A nanobody against a bacterial DUF222 protein

The surface this nanobody covers on its target, a bacterial DUF222 domain-containing protein, is mostly helical and mixes hydrophobic side chains with charged and polar ones. All structures and binding outcomes here are computed rather than measured.

Target sequence: MSQTAPVAPSTDSVRAWYDQALVEDAMVYDITREAATVLSSLLLTRMSEATDDGAREHWAARRRLVKQQTKALDPADRAGLIAQQQAWVHEAQALTDLPLT

Starting nanobody: QVQLVESGGGLVQPGGSLRLSCAASGFLVDLLTLNWVRQPPGKGLEWVSAITASEGRAYYADSVEGRFTIIRDNDKKMVYLQMTSLKTEDTAVYYCARVAGFDTSRDSFRLDPEGQGTQVTVSS

Predicted starting complex, target first:
Amino acid sequence: MSQTAPVAPSTDSVRAWYDQALVEDAMVYDITREAATVLSSLLLTRMSEATDDGAREHWAARRRLVKQQTKALDPADRAGLIAQQQAWVHEAQALTDLPLT
Amino acid sequence: QVQLVESGGGLVQPGGSLRLSCAASGFLVDLLTLNWVRQPPGKGLEWVSAITASEGRAYYADSVEGRFTIIRDNDKKMVYLQMTSLKTEDTAVYYCARVAGFDTSRDSFRLDPEGQGTQVTVSS
């Protein structure tokens, strides 16, 4: 499929994919850890905006689990890294969709 | 939410140098891996380079390794692609993009280019 226009297209008409030969365990590991960092930042926001100690502790406990899971990552386990990255991205998306009340 | 604006493209001779810029803004953009991708004439997008946020690790496609350098400046919210030893096959529109997620059906990460891109033409 060819995209040849010199005028910049909308983001809907353009997608790119990593070459899997270039995305080895180290790069996959870095991308996975970044998903944890993003999720941890979202959880921190939830903690800082919580108005009730129970809610704040809920988010704090989730954040501690993410830290623990990050320490447990195996850089050589590509399938495990991808699975964990997908789970963290899914949780981060769910938090983005959840109202801050 | 995340906005990425590319600039710095132009016409250069083979063997020449050029530096592309990507101005990044938006919620949590400082925490995201940012990428350069390119679209050669008549072809699909191909990944060029990535730089992580926290550790600043740089990654390159084999075709550009040793010739291109990706640089990140979080204070200015900029990512650069320093290109040297340019070849005619480097001719493309260059975009910066973030990692959107892993697509299991493609066995590959998906990238979200959001800007207009910047044209690089390498020609005698």

Numbering runs sequentially along each chain and follows no antibody convention. Each mutant is built on, and compared with, the best design so far, called the template.

Set against the starting template, the mutant with tyrosine 59 to phenylalanine and phenylalanine 102 to leucine is predicted to bind about equally well. Without its hydroxyl, residue 59 loses hydrogen bonds to the target's Ala26 backbone and Asp30, but still rests against Met27. Leu102 keeps target Ile82 and adds Gln85 and a backbone hydrogen bond to Gln86, so gains may offset losses. The template stands.

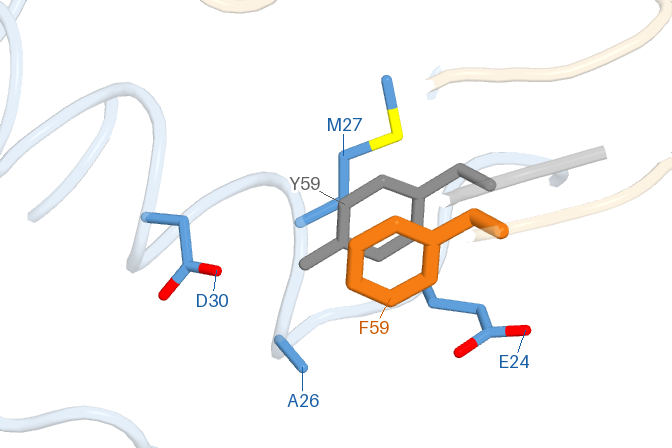
Tyrosine 59 to phenylalanine, with the old side chain gray, the new one orange, and target Glu24, Ala26, Met27 and Asp30 blue. Each close-up shows one of several predicted models, with close polar atoms joined by dashes; the text goes by what most predictions agree on, which may be fewer bonds.

Computationally, the binder carrying threonine 33 to lysine, tyrosine 59 to asparagine and threonine 104 to asparagine binds far less favorably than the template. Thr33 and Tyr59 had hydrogen-bonded to target Glu34 and Asp30 respectively, while Thr104 only grazed target Gln86. The mutant cannot be placed reliably, so disruption of those bonds is only a plausible cause.

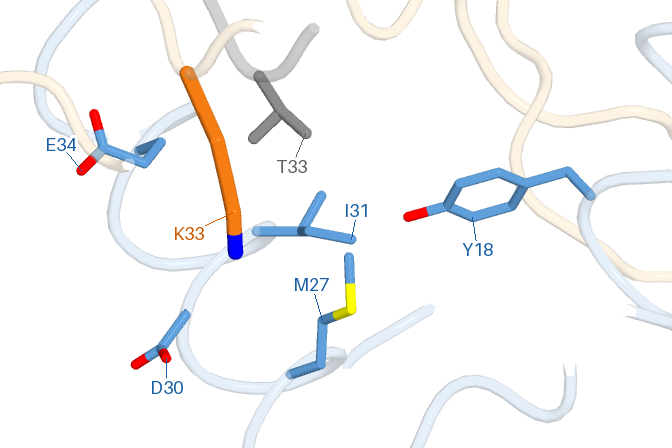
Threonine 33 to lysine, with target Asp30, Ile31 and Glu34.

The combination of tyrosine 59 to aspartate, phenylalanine 102 to valine and aspartate 107 to glycine is judged worse in predicted binding. Asp59 gives up the tyrosine's packing and hydrogen bonds and brings negative charge near target Glu24, which may repel it. Val102 leaves target Ile82 for Gln85 and Gln86, and Gly107 loses a backbone hydrogen bond to target Gln20.

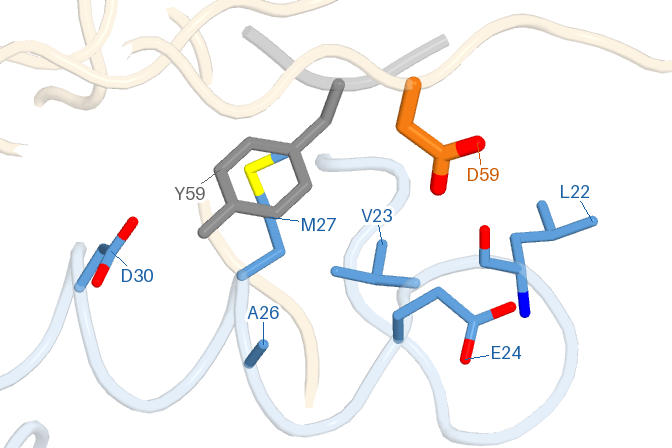
Tyrosine 59 to aspartate, with target Glu24, Met27 and Asp30.

With threonine 33 to lysine, valine 99 to leucine and aspartate 107 to lysine, computed affinity declines. The original residues engaged target Glu34, Tyr18, Ile31 and Gln20, but the new arrangement is uncertain. Lysine might seem a natural partner for Glu34, yet both mutants containing Lys33 fare poorly, perhaps because it is too long for the site.

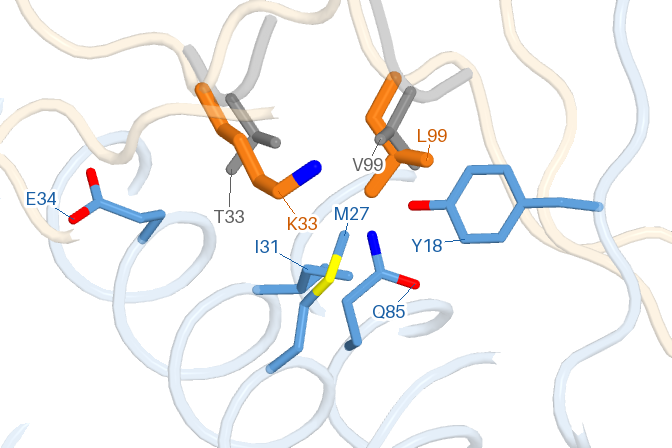
Threonine 33 to lysine and valine 99 to leucine, with target Tyr18, Ile31 and Glu34.

Modelling indicates that glutamate 55 to glycine leaves binding about unchanged. Glu55 formed a salt bridge with target Arg33 but also sat near the like charge of Asp30. Glycine removes attraction and repulsion together, and the two may roughly cancel. The starting design remains the template.

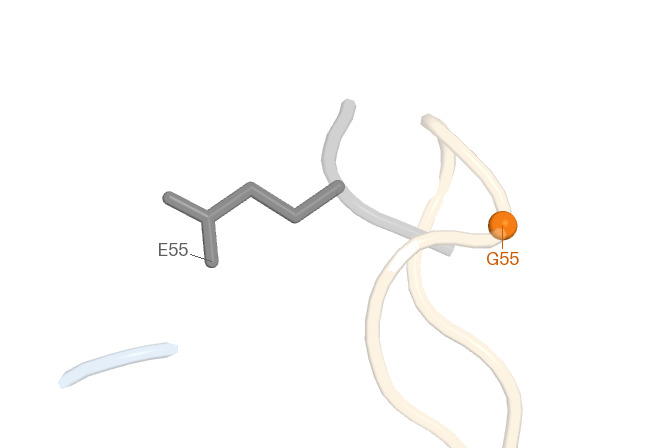
Glutamate 55 to glycine, with the old binder overlaid on the new pose and no target residue near enough to draw.

Leucine 111 to phenylalanine is predicted to bind better than the template. Leu111 lay against target Ala16 and Tyr18 and shared a backbone hydrogen bond with Ala16, whereas Phe111 has no lasting target contact. The binder shifts, losing contacts with target Val14, Ala16 and Tyr18, while its Thr33 meets target Ile31 and its Asp107 forms a salt bridge with target Arg78. The benefit therefore seems indirect. This mutant becomes the template.

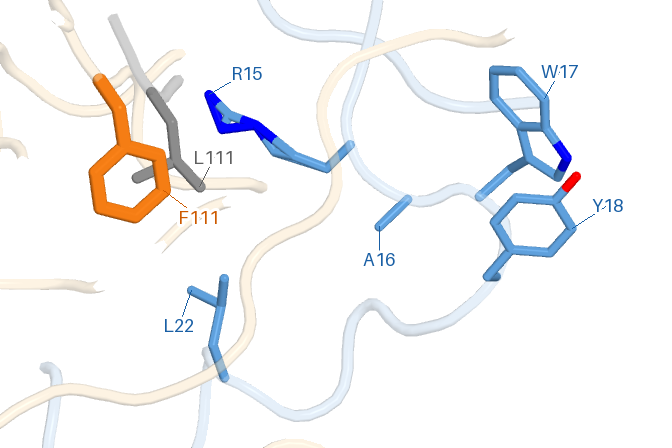
Leucine 111 to phenylalanine, with target Ala16, Trp17 and Tyr18.

The binder carrying leucine 31 to serine and aspartate 112 to tyrosine compares unfavorably with the new template in computed binding. Leu31 leaned on target Thr37, while the small, polar serine only skims Glu34. Tyr112 brushes target Arg15 where aspartate had no stable partner, probably too little to repay the lost packing.

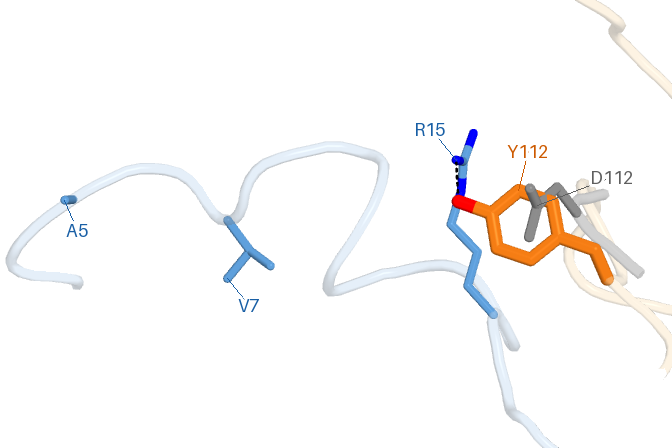
Aspartate 112 to tyrosine, with target Ala5, Val7 and Arg15.

For alanine 53 to tyrosine, serine 108 to threonine and arginine 110 to leucine, predicted binding is judged worse. Residue 53 finds no steady partner either way, and Leu110 gains only a glancing contact with target Ala16. Residue 108 trades light contacts with target Gln20 and Val23 for packing against Trp17, but the binder's Val99 comes off target Ile31, which may outweigh that gain.

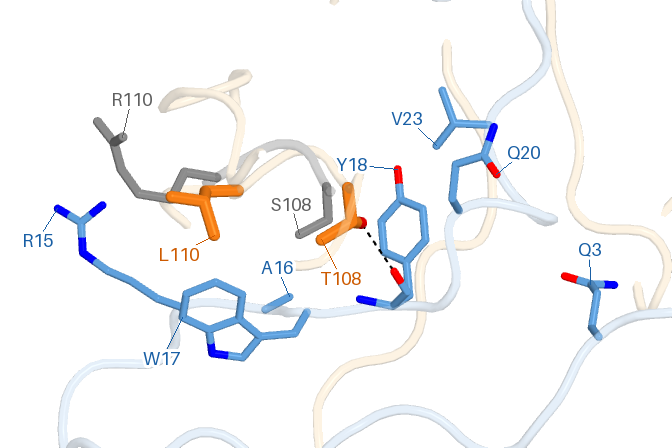
Serine 108 to threonine and arginine 110 to leucine, with target Ala16, Trp17 and Gln20.

In silico, the affinity of the mutant with leucine 31 to lysine, glutamate 55 to glycine and arginine 110 to leucine falls below the template's. Lys31 still meets target Thr37, Gly55 drops the salt bridge to target Arg33, and Leu110 lies loosely near target Val14 and Trp17. Since Gly55 alone was tolerated earlier, the contacts offer no clear explanation.

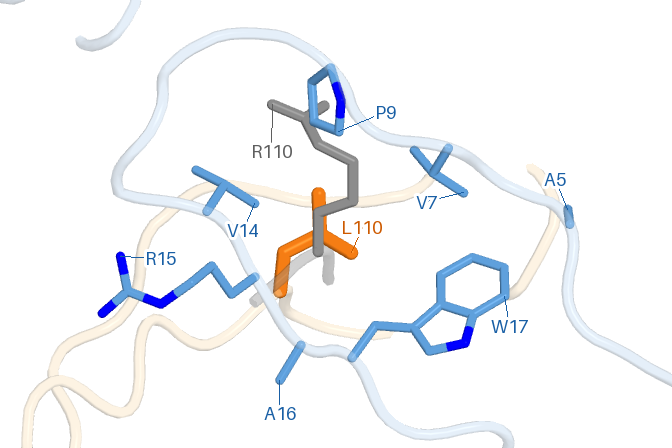
Arginine 110 to leucine, with target Val7, Val14, Ala16 and Trp17.

According to the model, threonine 33 to alanine with phenylalanine 109 to tyrosine weakens the interface. Ala33 keeps the backbone hydrogen bond to target Glu34 but loses the side-chain bond, and binder residues 33 and 99 both part from target Ile31. Tyr109 retains Ile31, exchanges target Val28 for Val23, and hydrogen-bonds to Gln85. The missing threonine hydroxyl is a likely cost, though this pair does not isolate it.

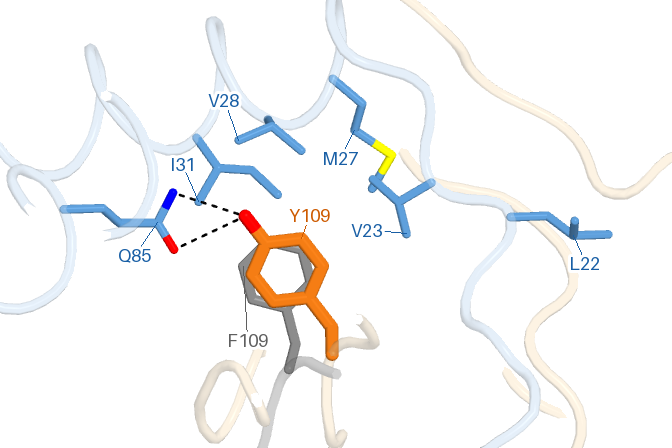
Phenylalanine 109 to tyrosine, with target Val23, Val28, Ile31 and Gln85.

Leucine 32 to asparagine is predicted to be worse than the template. Leu32 made only faint contact with target Glu34 and Val38, and Asn32 keeps just the former. The shifted binder even gains contacts elsewhere, so the interface does not explain the decline. The leucine may instead support its own loop.

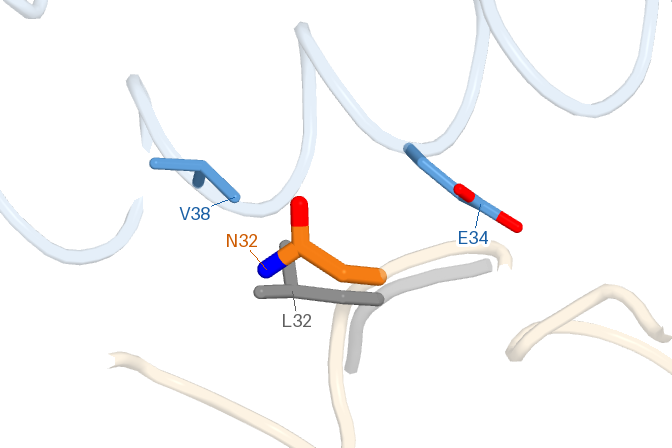
Leucine 32 to asparagine, with target Glu34 and Val38.

Computationally, the binder carrying arginine 106 to lysine and phenylalanine 109 to tyrosine binds comparably to the template. Lys106 settles against target Gln20, whereas arginine hardly reached Ser2, and Tyr109 again hydrogen-bonds to target Gln85. The withdrawal of the binder's Thr33 and Val99 from target Ile31 may balance these gains. The template is unchanged.

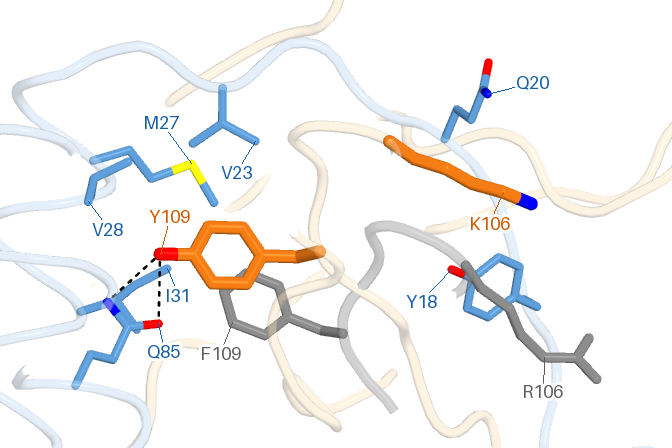
Phenylalanine 109 to tyrosine and arginine 106 to lysine, with target Gln20, Ile31 and Gln85.

The pairing of threonine 52 to isoleucine with phenylalanine 109 to tyrosine is judged better in predicted binding. Ile52 lies against target Asp30, as threonine did, but offers more nonpolar surface. Tyr109 fits against target Val23, Ile31 and Gln85, adding the Gln85 hydrogen bond that phenylalanine lacked. Having now appeared in worse, equivalent and better mutants, the tyrosine cannot take the credit alone. Both mutations enter the template.

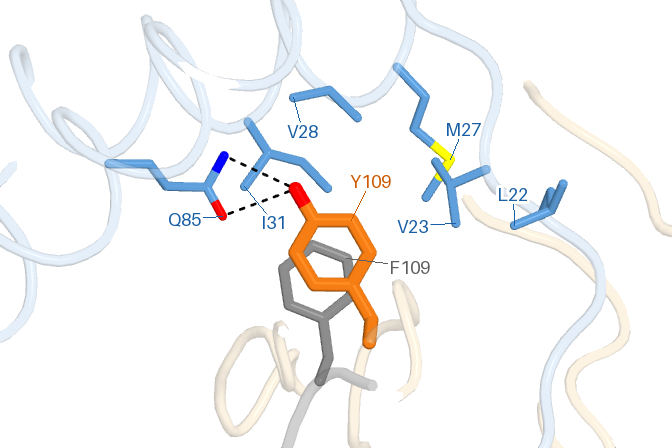
Phenylalanine 109 to tyrosine, with target Val23, Met27, Ile31 and Gln85.

With serine 54 to aspartate, computed affinity is on par with the template's. Serine had no regular partner, and aspartate forms a salt bridge with target Arg33. A surface ion pair often gains little over the water it displaces, which may be the case here. The template stays as it is.

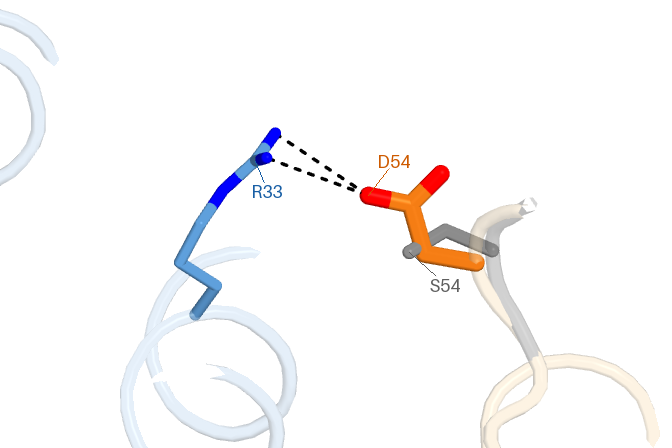
Serine 54 to aspartate, with target Arg33.

Modelling indicates that serine 54 to aspartate, valine 99 to isoleucine and arginine 106 to leucine together strengthen the interface. Asp54 again pairs with target Arg33. Ile99, larger by one carbon, sits against target Ile31, which valine scarcely reached, while Leu106 gives up the arginine's contact with target Tyr18. Because Asp54 alone was neutral, the gain probably involves one or both of the others. All three are carried forward.

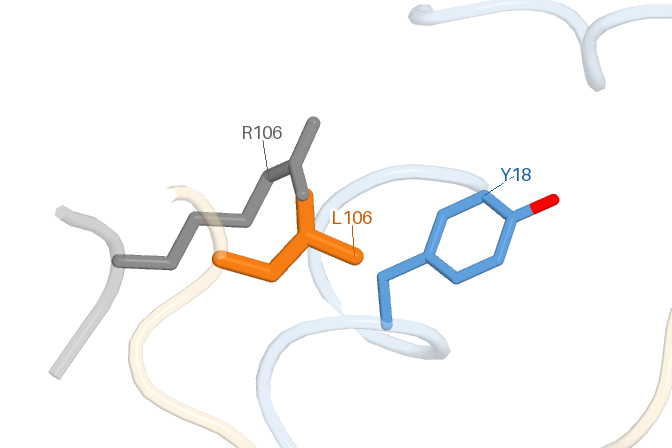
Arginine 106 to leucine, with target Tyr18.

Against this template, leucine 28 to isoleucine with isoleucine 99 to valine is predicted to bind worse. Residue 28 moves from target Leu42 to Val38, and the restored valine loosens the contact with target Ile31. This fits a need for reach at position 99, although Ile28 may share the cost.

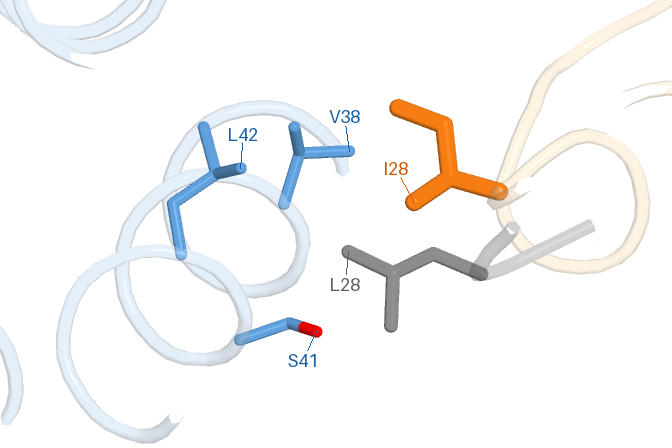
Leucine 28 to isoleucine, with target Val38, Ser41 and Leu42.

The binder carrying threonine 33 to valine is computed to bind far less favorably than the template. Valine has nearly the shape of threonine, stays against target Glu34 and preserves the backbone hydrogen bond. However, a methyl replaces the hydroxyl that bonded to the glutamate. This single mutation suggests that covering that carboxylate without supplying a donor is costly.

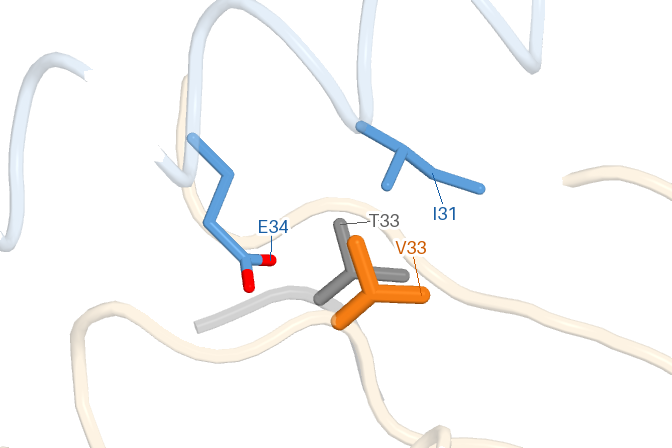
Threonine 33 to valine, with target Ile31 and Glu34.

The best design carries threonine 52 to isoleucine, serine 54 to aspartate, valine 99 to isoleucine, arginine 106 to leucine, phenylalanine 109 to tyrosine and leucine 111 to phenylalanine. It is predicted to bind far better than the start, and its interface is modelled with confidence.

Final nanobody: QVQLVESGGGLVQPGGSLRLSCAASGFLVDLLTLNWVRQPPGKGLEWVSAIIADEGRAYYADSVEGRFTIIRDNDKKMVYLQMTSLKTEDTAVYYCARIAGFDTSLDSYRFDPEGQGTQVTVSS

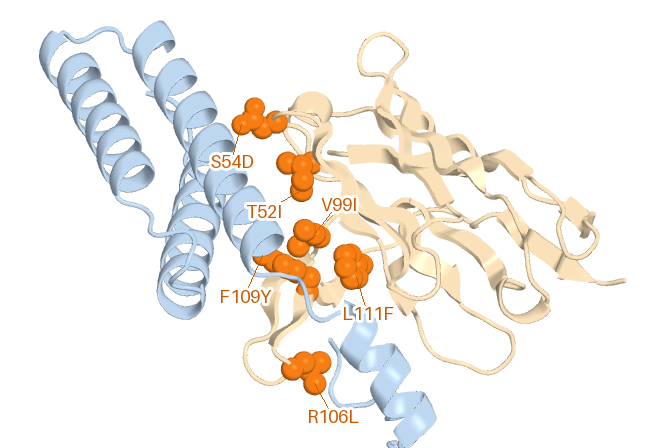
The whole final complex, with the target pale blue, the binder pale orange, and side chains that differ from the start as orange spheres.

The predictions most clearly favor threonine at binder position 33, offering a compact hydroxyl to target Glu34. Around it they favor hydrophobic cover: the binder's Phe27, Leu28 and Leu31 over target Thr37, Val38 and Leu42, Ile99 against target Ile31, and Phe102 against target Ile82. Tyrosines at binder positions 59 and 109 combine packing with hydrogen bonds, to target Asp30 and Gln85 respectively, though neither hydroxyl is shown to be essential. Ile52 is favored in company with Tyr109, and Phe111 apparently helps by changing how the binder sits.

Salt bridges join the binder's Asp54, Arg57 and Asp107 to target Arg33, Asp30 and Arg78, but adding or removing a bridge to Arg33 alone changes little. The predictions argue against replacing Thr33 or putting asparagine at position 32. Less certainly, since these came in combinations, they also disfavor small polar residues at 59, polar or charged ones at 31, and leucine at 110.